# Design review: a minibinder against a DUF924 protein

The binder covers a patch of helices and adjoining loops on a DUF924 domain-containing protein from Alphaproteobacteria. This surface combines aspartates on the target's N-terminal helix, a group of aliphatic side chains, and a nearby tyrosine and lysine. All structures and binding outcomes here come from evaluating computer-generated complexes, not from measurement.

Target sequence: MTTVNEVVDFWLDEVGADRWYAADEALDHEVRRRFEQLWWDTLNGANGLWLTYASGTLAYLILMDQMPRNMFRGTARSFGSDRHALAAAKAALHNGWDLKIDEPARQFFYMPLMHSESLTDQDRAVRLIMSRLPQGRRLQLPHAQAHRDIIRKFGRFPARNDALNRRATAPEVIYTQAGGYDFTLKSLAASS

Starting binder, 63 residues: MMTKEEKEDYRNAAFEKAAGRSITYKEFRRFRRLAVKEDLTPEERAEAERLAAALGLNLEDVQ

Predicted starting complex, target first:
Amino acid sequence: MTTVNEVVDFWLDEVGADRWYAADEALDHEVRRRFEQLWWDTLNGANGLWLTYASGTLAYLILMDQMPRNMFRGTARSFGSDRHALAAAKAALHNGWDLKIDEPARQFFYMPLMHSESLTDQDRAVRLIMSRLPQGRRLQLPHAQAHRDIIRKFGRFPARNDALNRRATAPEVIYTQAGGYDFTLKSLAASS
Amino acid sequence: MMTKEEKEDYRNAAFEKAAGRSITYKEFRRFRRLAVKEDLTPEERAEAERLAAALGLNLEDVQ
Repeated sequence: MTTVNEVVDFWLDEVGADRWYAADEALDHEVRRRFEQLWWDTLNGANGLWLTYASGTLAYLILMDQMPRNMFRGTARSFGSDRHALAAAKAALHNGWDLKIDEPARQFFYMPLMHSESLTDQDRAVRLIMSRLPQGRRLQLPHAQAHRDIIRKFGRFPARNDALNRRATAPEVIYTQAGGYDFTLKSLAASS
Repeated sequence: MMTKEEKEDYRNAAFEKAAGRSITYKEFRRFRRLAVKEDLTPEERAEAERLAAALGLNLEDVQ
């Protein structure tokens, strides 16, 4: 419980929105220095009580969905707690706890759905971002739609193949050569 | 007499009740920082009392 405030104050106030999705080596090192042990402890079953309330669940989602992408960039471990974050997000959504948290922080309830390789979860993320992020959806909805388009086409995220030691399929190789995620974003913008 | 951790839990429970109605999470985080600060300016004290009221709390009970 004392560490909920450390996670949310760091991410929301020290880091801030400008750095949440940027490749930033200095941030990656700072997140790892401060939170890697907390991540391992939580992965191993600690902090279940965070999931009993909205702001505790927010801290859990930041720690388990966002921070591994900084701490373990380029490795399979970046995705190693995605299933934990997804389950917590779905439970919070069932209780309406995302609506207790204002933007921009509210977005972190939807990010685990955007990171899921399930088309059902992708569809839900698009609908939630469209309906529940009136301030941020202009910037965030194109990314949600791009994630969903990738799952529609491939059933998985090809950008993860190297980190996961997954063999790319021939269509995935062509996709990567065409520009990958940026190609998807541009293609969806041209169709709008 | 509440411990530091019990006061934190009490403030969190108040936010869970008030959230989305009378106070935002950003305002609650601001309140949290004011509640543990030793010396509040008159302006900070007024802000903390306003935020405590939005949470349904008396500031002195949770400092």

The binder's first helix reaches target Asn5, Tyr53 to Ser55, Lys100 and Ile101. Its second lies along target Asn5, Asp9, Leu12 and Asp13 and extends to Asp102. Each mutant is built on and compared with the template, the best design so far.

## 1. E16W

Binder Glu16, in the first helix, rests against target Tyr53 and Ala54, hydrogen-bonds to Ala54, Ser55 and Lys100, and forms a salt bridge with that lysine. With tryptophan here, predicted binding is far weaker.

Trp16 touches target Ala54, Ser55, Lys100 and Ile101 without any polar bonds, while binder Phe15 and Ala19 lose contacts. The large, neutral ring probably fits this site poorly.

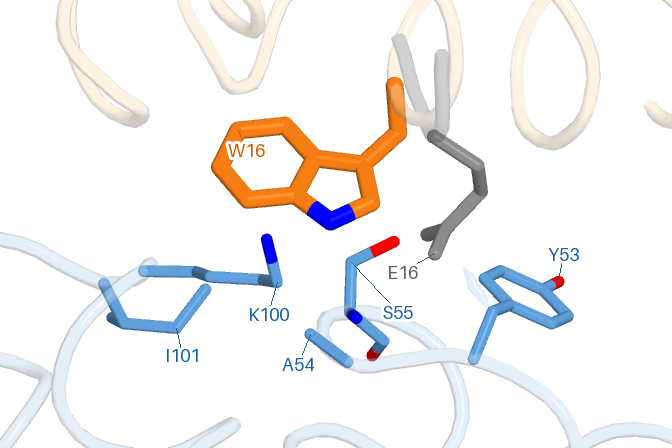
E16W near target Ala54, Ser55 and Lys100, with the old binder laid onto the new pose (old side chain gray, new orange, target residues blue). In every panel, a dashed line is a polar contact in that particular model; the discussion ignores those that don't recur across predictions.

## 2. E8H

Binder Glu8, earlier in the same helix, hydrogen-bonds to target Asn5. The histidine mutant ranks better and becomes the template.

His8 keeps that bond and adds contact with target Met1. Elsewhere, binder Tyr25 reaches target Val8, and binder Glu16 loses its salt bridge. The gain may reflect extra packing, or less negative charge near an acidic helix.

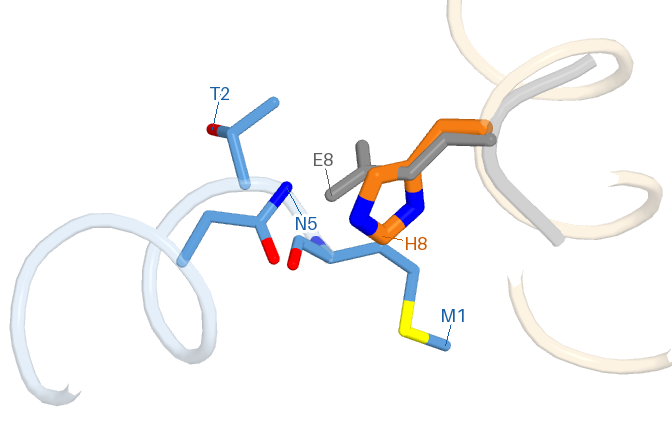
E8H beside target Met1, Thr2 and Asn5.

## 3. G20T

Binder Gly20, in the loop between the helices, only grazes target Leu99 and Lys100. Threonine makes a far poorer predicted binder.

Thr20 finds no lasting contact, and the binder shifts, gaining some interactions while its Phe15 leaves target Ile101 and its Glu16 leaves target Tyr53. The loop may need a backbone shape that glycine adopts more easily.

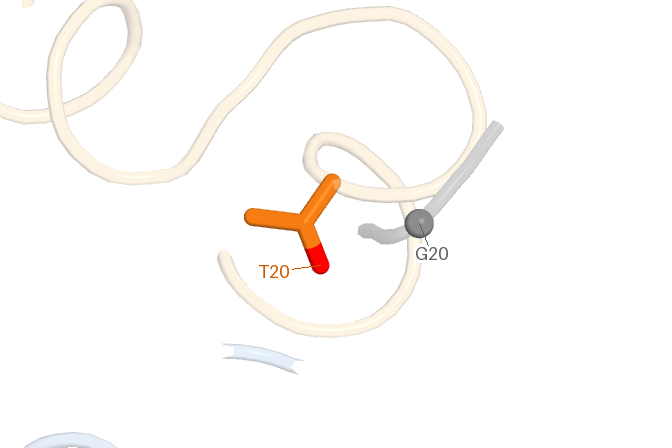
G20T, with the old binder laid onto the new pose and no target residue close enough to draw.

## 4. E16D

This swap shortens binder Glu16, which contacts target Tyr53, Ala54, Ser55 and Lys100. Predicted binding is about the same, and the template stays.

Asp16 retains only the backbone hydrogen bond to target Lys100. New hydrogen bonds from binder His8 to target Tyr53 and binder Tyr25 to target Ser55 may compensate. Set beside E16W, this suggests that modest size or negative charge matters more than glutamate's particular bonds.

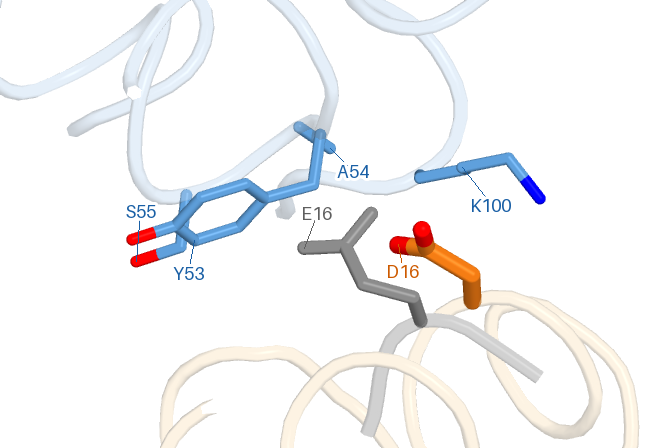
E16D with target Tyr53, Ala54, Ser55 and Lys100.

## 5. R32M

In the second helix, binder Arg32 leans on and hydrogen-bonds to target Asn5 and forms a salt bridge with target Asp9. The mutant ranks far worse.

It cannot be placed reliably on the target. Methionine is long but uncharged, so the loss of those polar bonds is the likely cause.

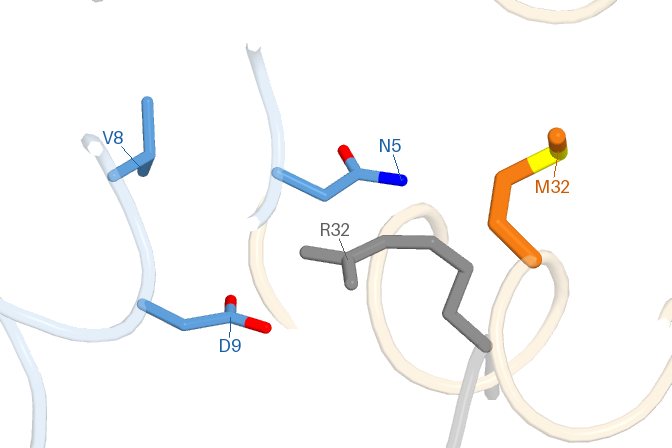
R32M with target Asn5, Val8 and Asp9.

## 6. D9E/T24V

Binder Asp9, in the first helix, brushes target Met1, and binder Thr24, in the loop, sits against target Asp102. Together the swaps leave predicted binding far weaker.

The modelled placement is uncertain. Valine lacks the hydroxyl with which threonine can cap the start of a helix, a possible explanation, but neither swap is tested alone.

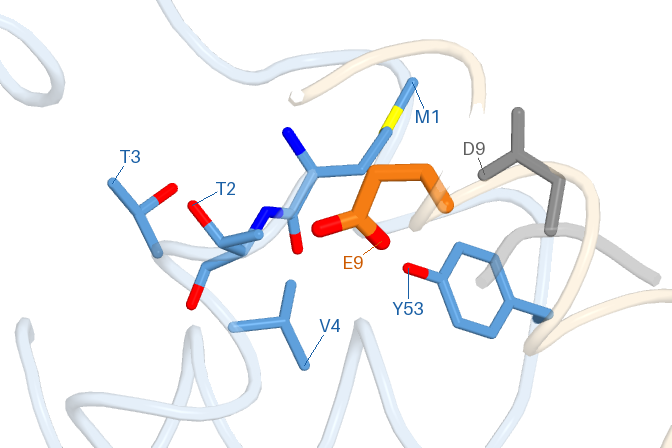
D9E near target Met1, Thr2 and Tyr53, with the mutant laid onto the earlier design's pose.

## 7. R33W

Binder Arg33, in the second helix, forms a salt bridge with target Asp13. The tryptophan mutant is a much poorer predicted binder.

Trp33 merely skims target Asp9. It apparently gives up a charge pair and finds little packing in return.

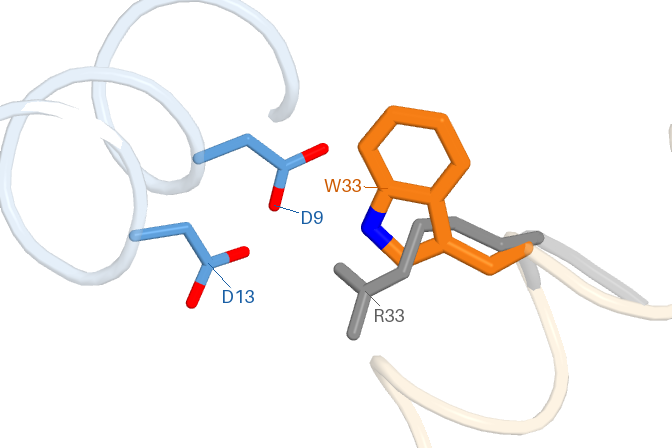
R33W beside target Asp9 and Asp13.

## 8. Y25K/R29I

Both swaps fall in the second helix. Binder Tyr25 nestles among target Val8, Leu12, Ser55, Leu58 and Ile101, with a backbone hydrogen bond to Asp102. Binder Arg29 lies against target Leu12 and pairs with Asp13. This mutant ranks far worse.

No dependable arrangement emerges. A charge in a hydrophobic hollow and a lost salt bridge could each be costly, and their effects cannot be separated here.

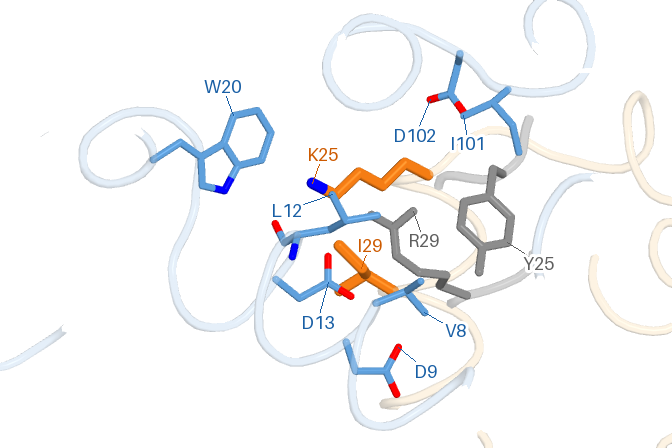
Y25K/R29I near target Leu12, Asp13 and Ile101, with the mutant laid onto the earlier design's pose.

## 9. N12G/Y25I

Binder Asn12, in the first helix, hardly reaches target Tyr53, whereas binder Tyr25 fills the hollow around target Leu12 and Leu58. Predicted binding is far weaker after the double swap.

The complex is too uncertain to assign contacts. Glycine may destabilize the helix, and isoleucine may lack the ring's reach; either or both could be responsible.

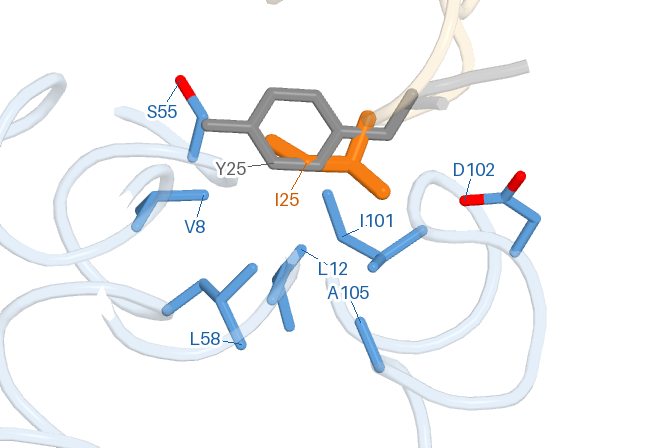
Y25I among target Val8, Leu12, Leu58 and Ile101.

## 10. Y25M

Here binder Tyr25, seated in the same hollow, is replaced on its own. The result is a far poorer predicted binder.

Its position on the target is unresolved. Since methionine is nonpolar, hydrophobicity alone seems insufficient, and tyrosine's broad, rigid shape may matter.

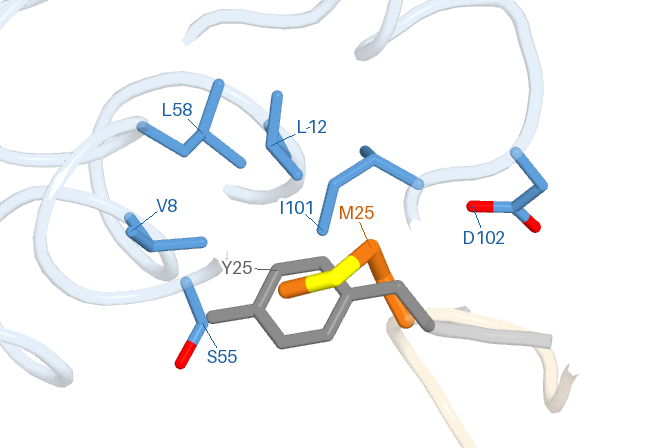
Y25M with target Leu12, Ser55, Leu58 and Ile101.

## 11. Y25R

Arginine takes the place of binder Tyr25 between target Val8, Leu12, Leu58 and Ile101. The mutant ranks far worse than the template.

No trustworthy binding geometry results. Although target aspartates are nearby, the hollow itself is largely nonpolar and probably accommodates a charge badly.

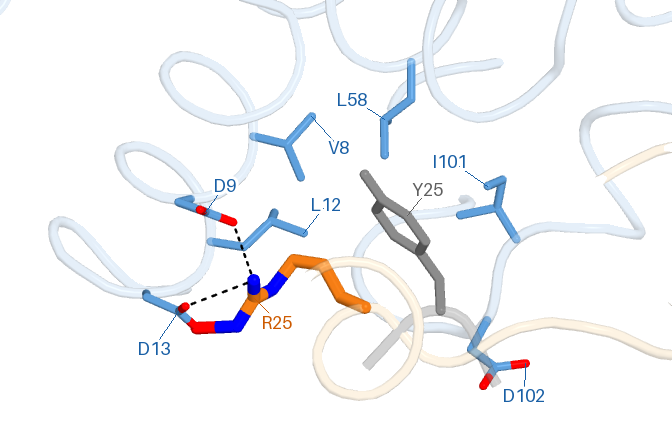
Y25R with target Asp9, Leu12, Asp13 and Ile101.

## 12. A19Y/G20R

In the binder's loop, Ala19 rests on target Lys100, and Gly20 lightly touches target Leu99 and Lys100. With both enlarged, predicted binding is much weaker.

Tyr19 only grazes the lysine, Arg20 has no consistent partner, and binder Glu16 loses its hold on target Ala54 and Lys100. Loop distortion would agree with G20T, though the tyrosine may contribute too.

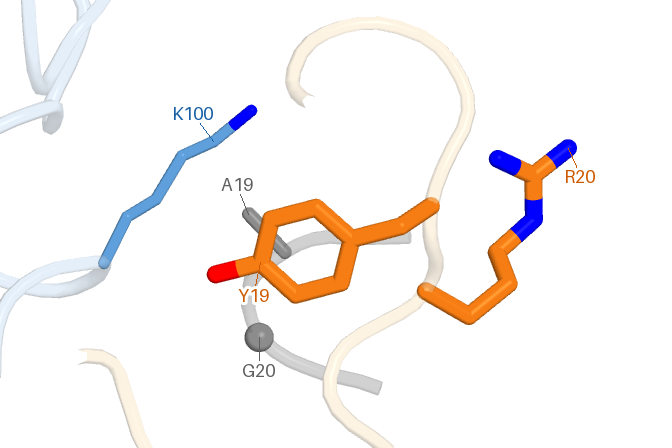
A19Y/G20R near target Lys100, with the old binder laid onto the new pose.

## 13. Y25S

Serine keeps a hydroxyl but removes the ring that binder Tyr25 sets against target Val8, Leu12, Leu58 and Ile101. This design ranks far worse.

Ser25 just brushes target Asp102. The binder shifts, its first helix meeting target Thr2 and Leu49 while losing contacts at Ala54, Lys100 and Ile101. The ring therefore seems to anchor the whole binder.

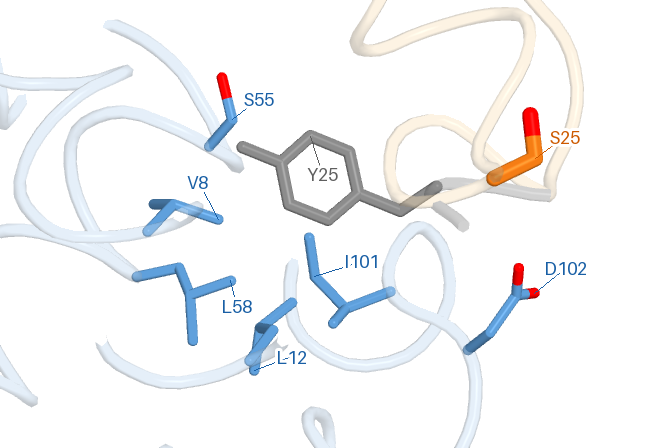
Y25S with target Leu12, Leu58, Ile101 and Asp102.

## 14. R29K

This swap preserves the charge of binder Arg29, which touches target Leu12 and forms a salt bridge with Asp13. Lysine gives a far poorer predicted binder.

Lys29 keeps both interactions, so local contacts do not explain the drop. Indirect effects are possible: binder Tyr25 loses target Val8, and binder Glu16 trades its hydrogen bonds to target Ser55 for a salt bridge with Lys100.

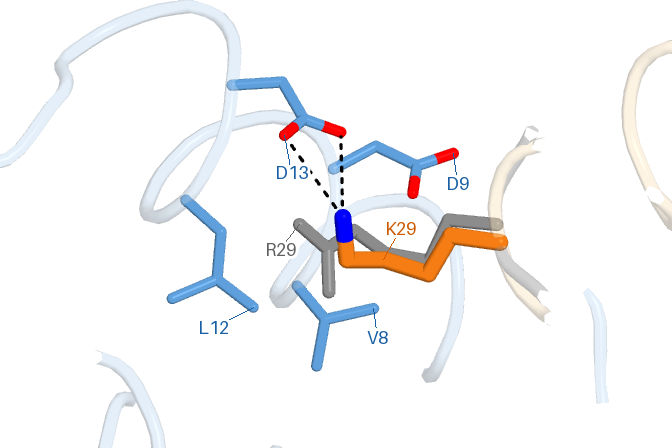
R29K beside target Val8, Asp9, Leu12 and Asp13.

## 15. N12R/A19P

Binder Asn12 makes marginal contact with target Tyr53, and binder Ala19 lies against target Lys100. Predicted binding is stronger, and both swaps join E8H in the template.

Arg12 now lies against target Tyr53, while Pro19 scarcely meets target Lys100. That lysine gains packing from binder Phe15 and hydrogen bonds with the backbones of binder Phe15 and Ala18, replacing the bond to Glu16. Arginine's reach and a loop stiffened by proline could both help, but neither is isolated.

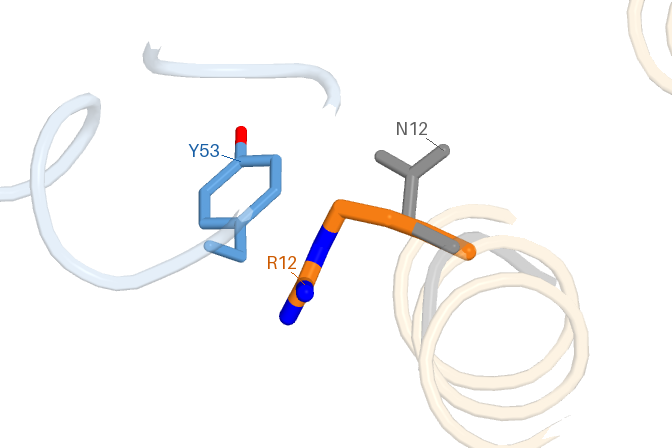
N12R beside target Tyr53.

## 16. Y25S

On the updated template, binder Tyr25 still occupies the hollow lined by target Leu12, Leu58 and Ile101. Swapping it for serine again ranks far worse.

This time the binder has no reliable placement. The added contacts at target Tyr53 and Lys100 apparently cannot make up for the missing ring.

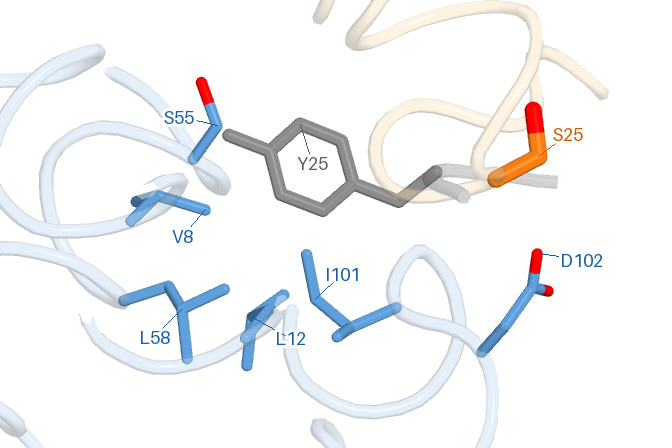
Y25S among target Val8, Leu12, Ser55 and Leu58.

## 17. F15W/R33N

Binder Phe15, in the first helix, touches target Lys100 and Ile101 and bonds to the lysine through its backbone. Binder Arg33 now pairs with target Asp9 and Asp13. The mutant is a poorer predicted binder.

Trp15 keeps only the packing against target Lys100, Asn33 has no stable contact, and binder Tyr25 loses target Leu12. Binder Arg29 picks up target Asp9, and binder Glu16 regains its backbone bond to the lysine. Lost salt bridges would fit R33W, but either swap may contribute.

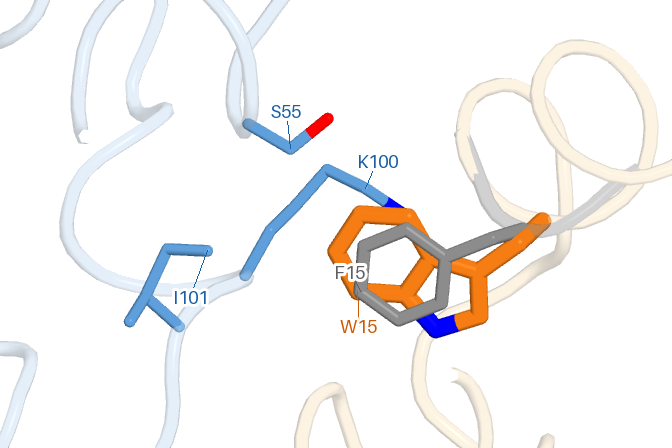
F15W with target Ser55, Lys100 and Ile101.

## 18. L59F

Binder Leu59, in a loop near the C-terminus, has no persistent contact with the target. The ranking is essentially unchanged, and the swap is not kept.

Phe59 also stays off the interface, which probably explains the small effect, although binder Phe15 loses contact with target Ile101.

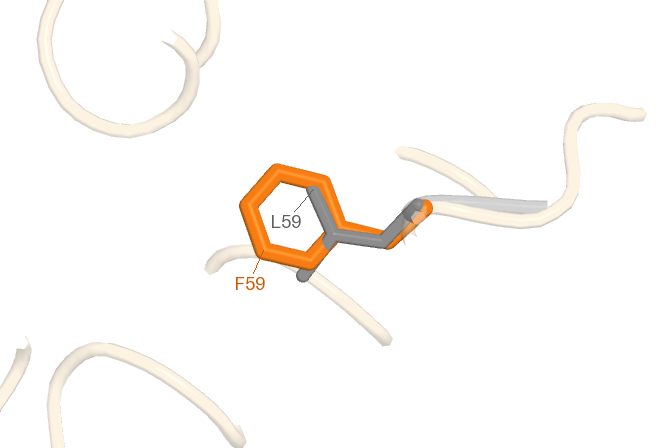
L59F, with no target residue close enough to draw.

## The best design and what the target favors

The best design is E8H/N12R/A19P, from mutant 15. It ranks far better than the start, and its interface is predicted with confidence.

Final sequence: MMTKEEKHDYRRAAFEKAPGRSITYKEFRRFRRLAVKEDLTPEERAEAERLAAALGLNLEDVQ

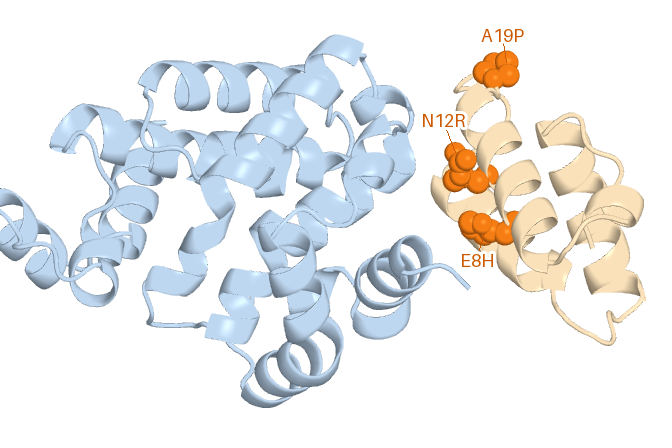
The final complex, with the target pale blue, the binder pale orange and the E8H/N12R/A19P side chains as orange spheres.

The predictions favor tyrosine at binder position 25, in the hollow formed by target Val8, Leu12, Ser55, Leu58 and Ile101. Small, flexible and charged replacements all fare badly, and other aromatics are untested. Beside it, they favor arginines at binder positions 29, 32 and 33, facing target Asp9 and Asp13. Even lysine is a poor substitute at 29.

On the binder's first helix, the predictions favor His8 near target Asn5 and an acidic residue at 16, with Phe15 retained against target Lys100 and Ile101. Binder Arg12, against target Tyr53, and binder Pro19 are supported only as a pair. The changes to avoid in the binder are a bulky ring at 16, replacement of Gly20, loss of the Tyr25 ring, and removal of the arginines facing the target's acidic helix.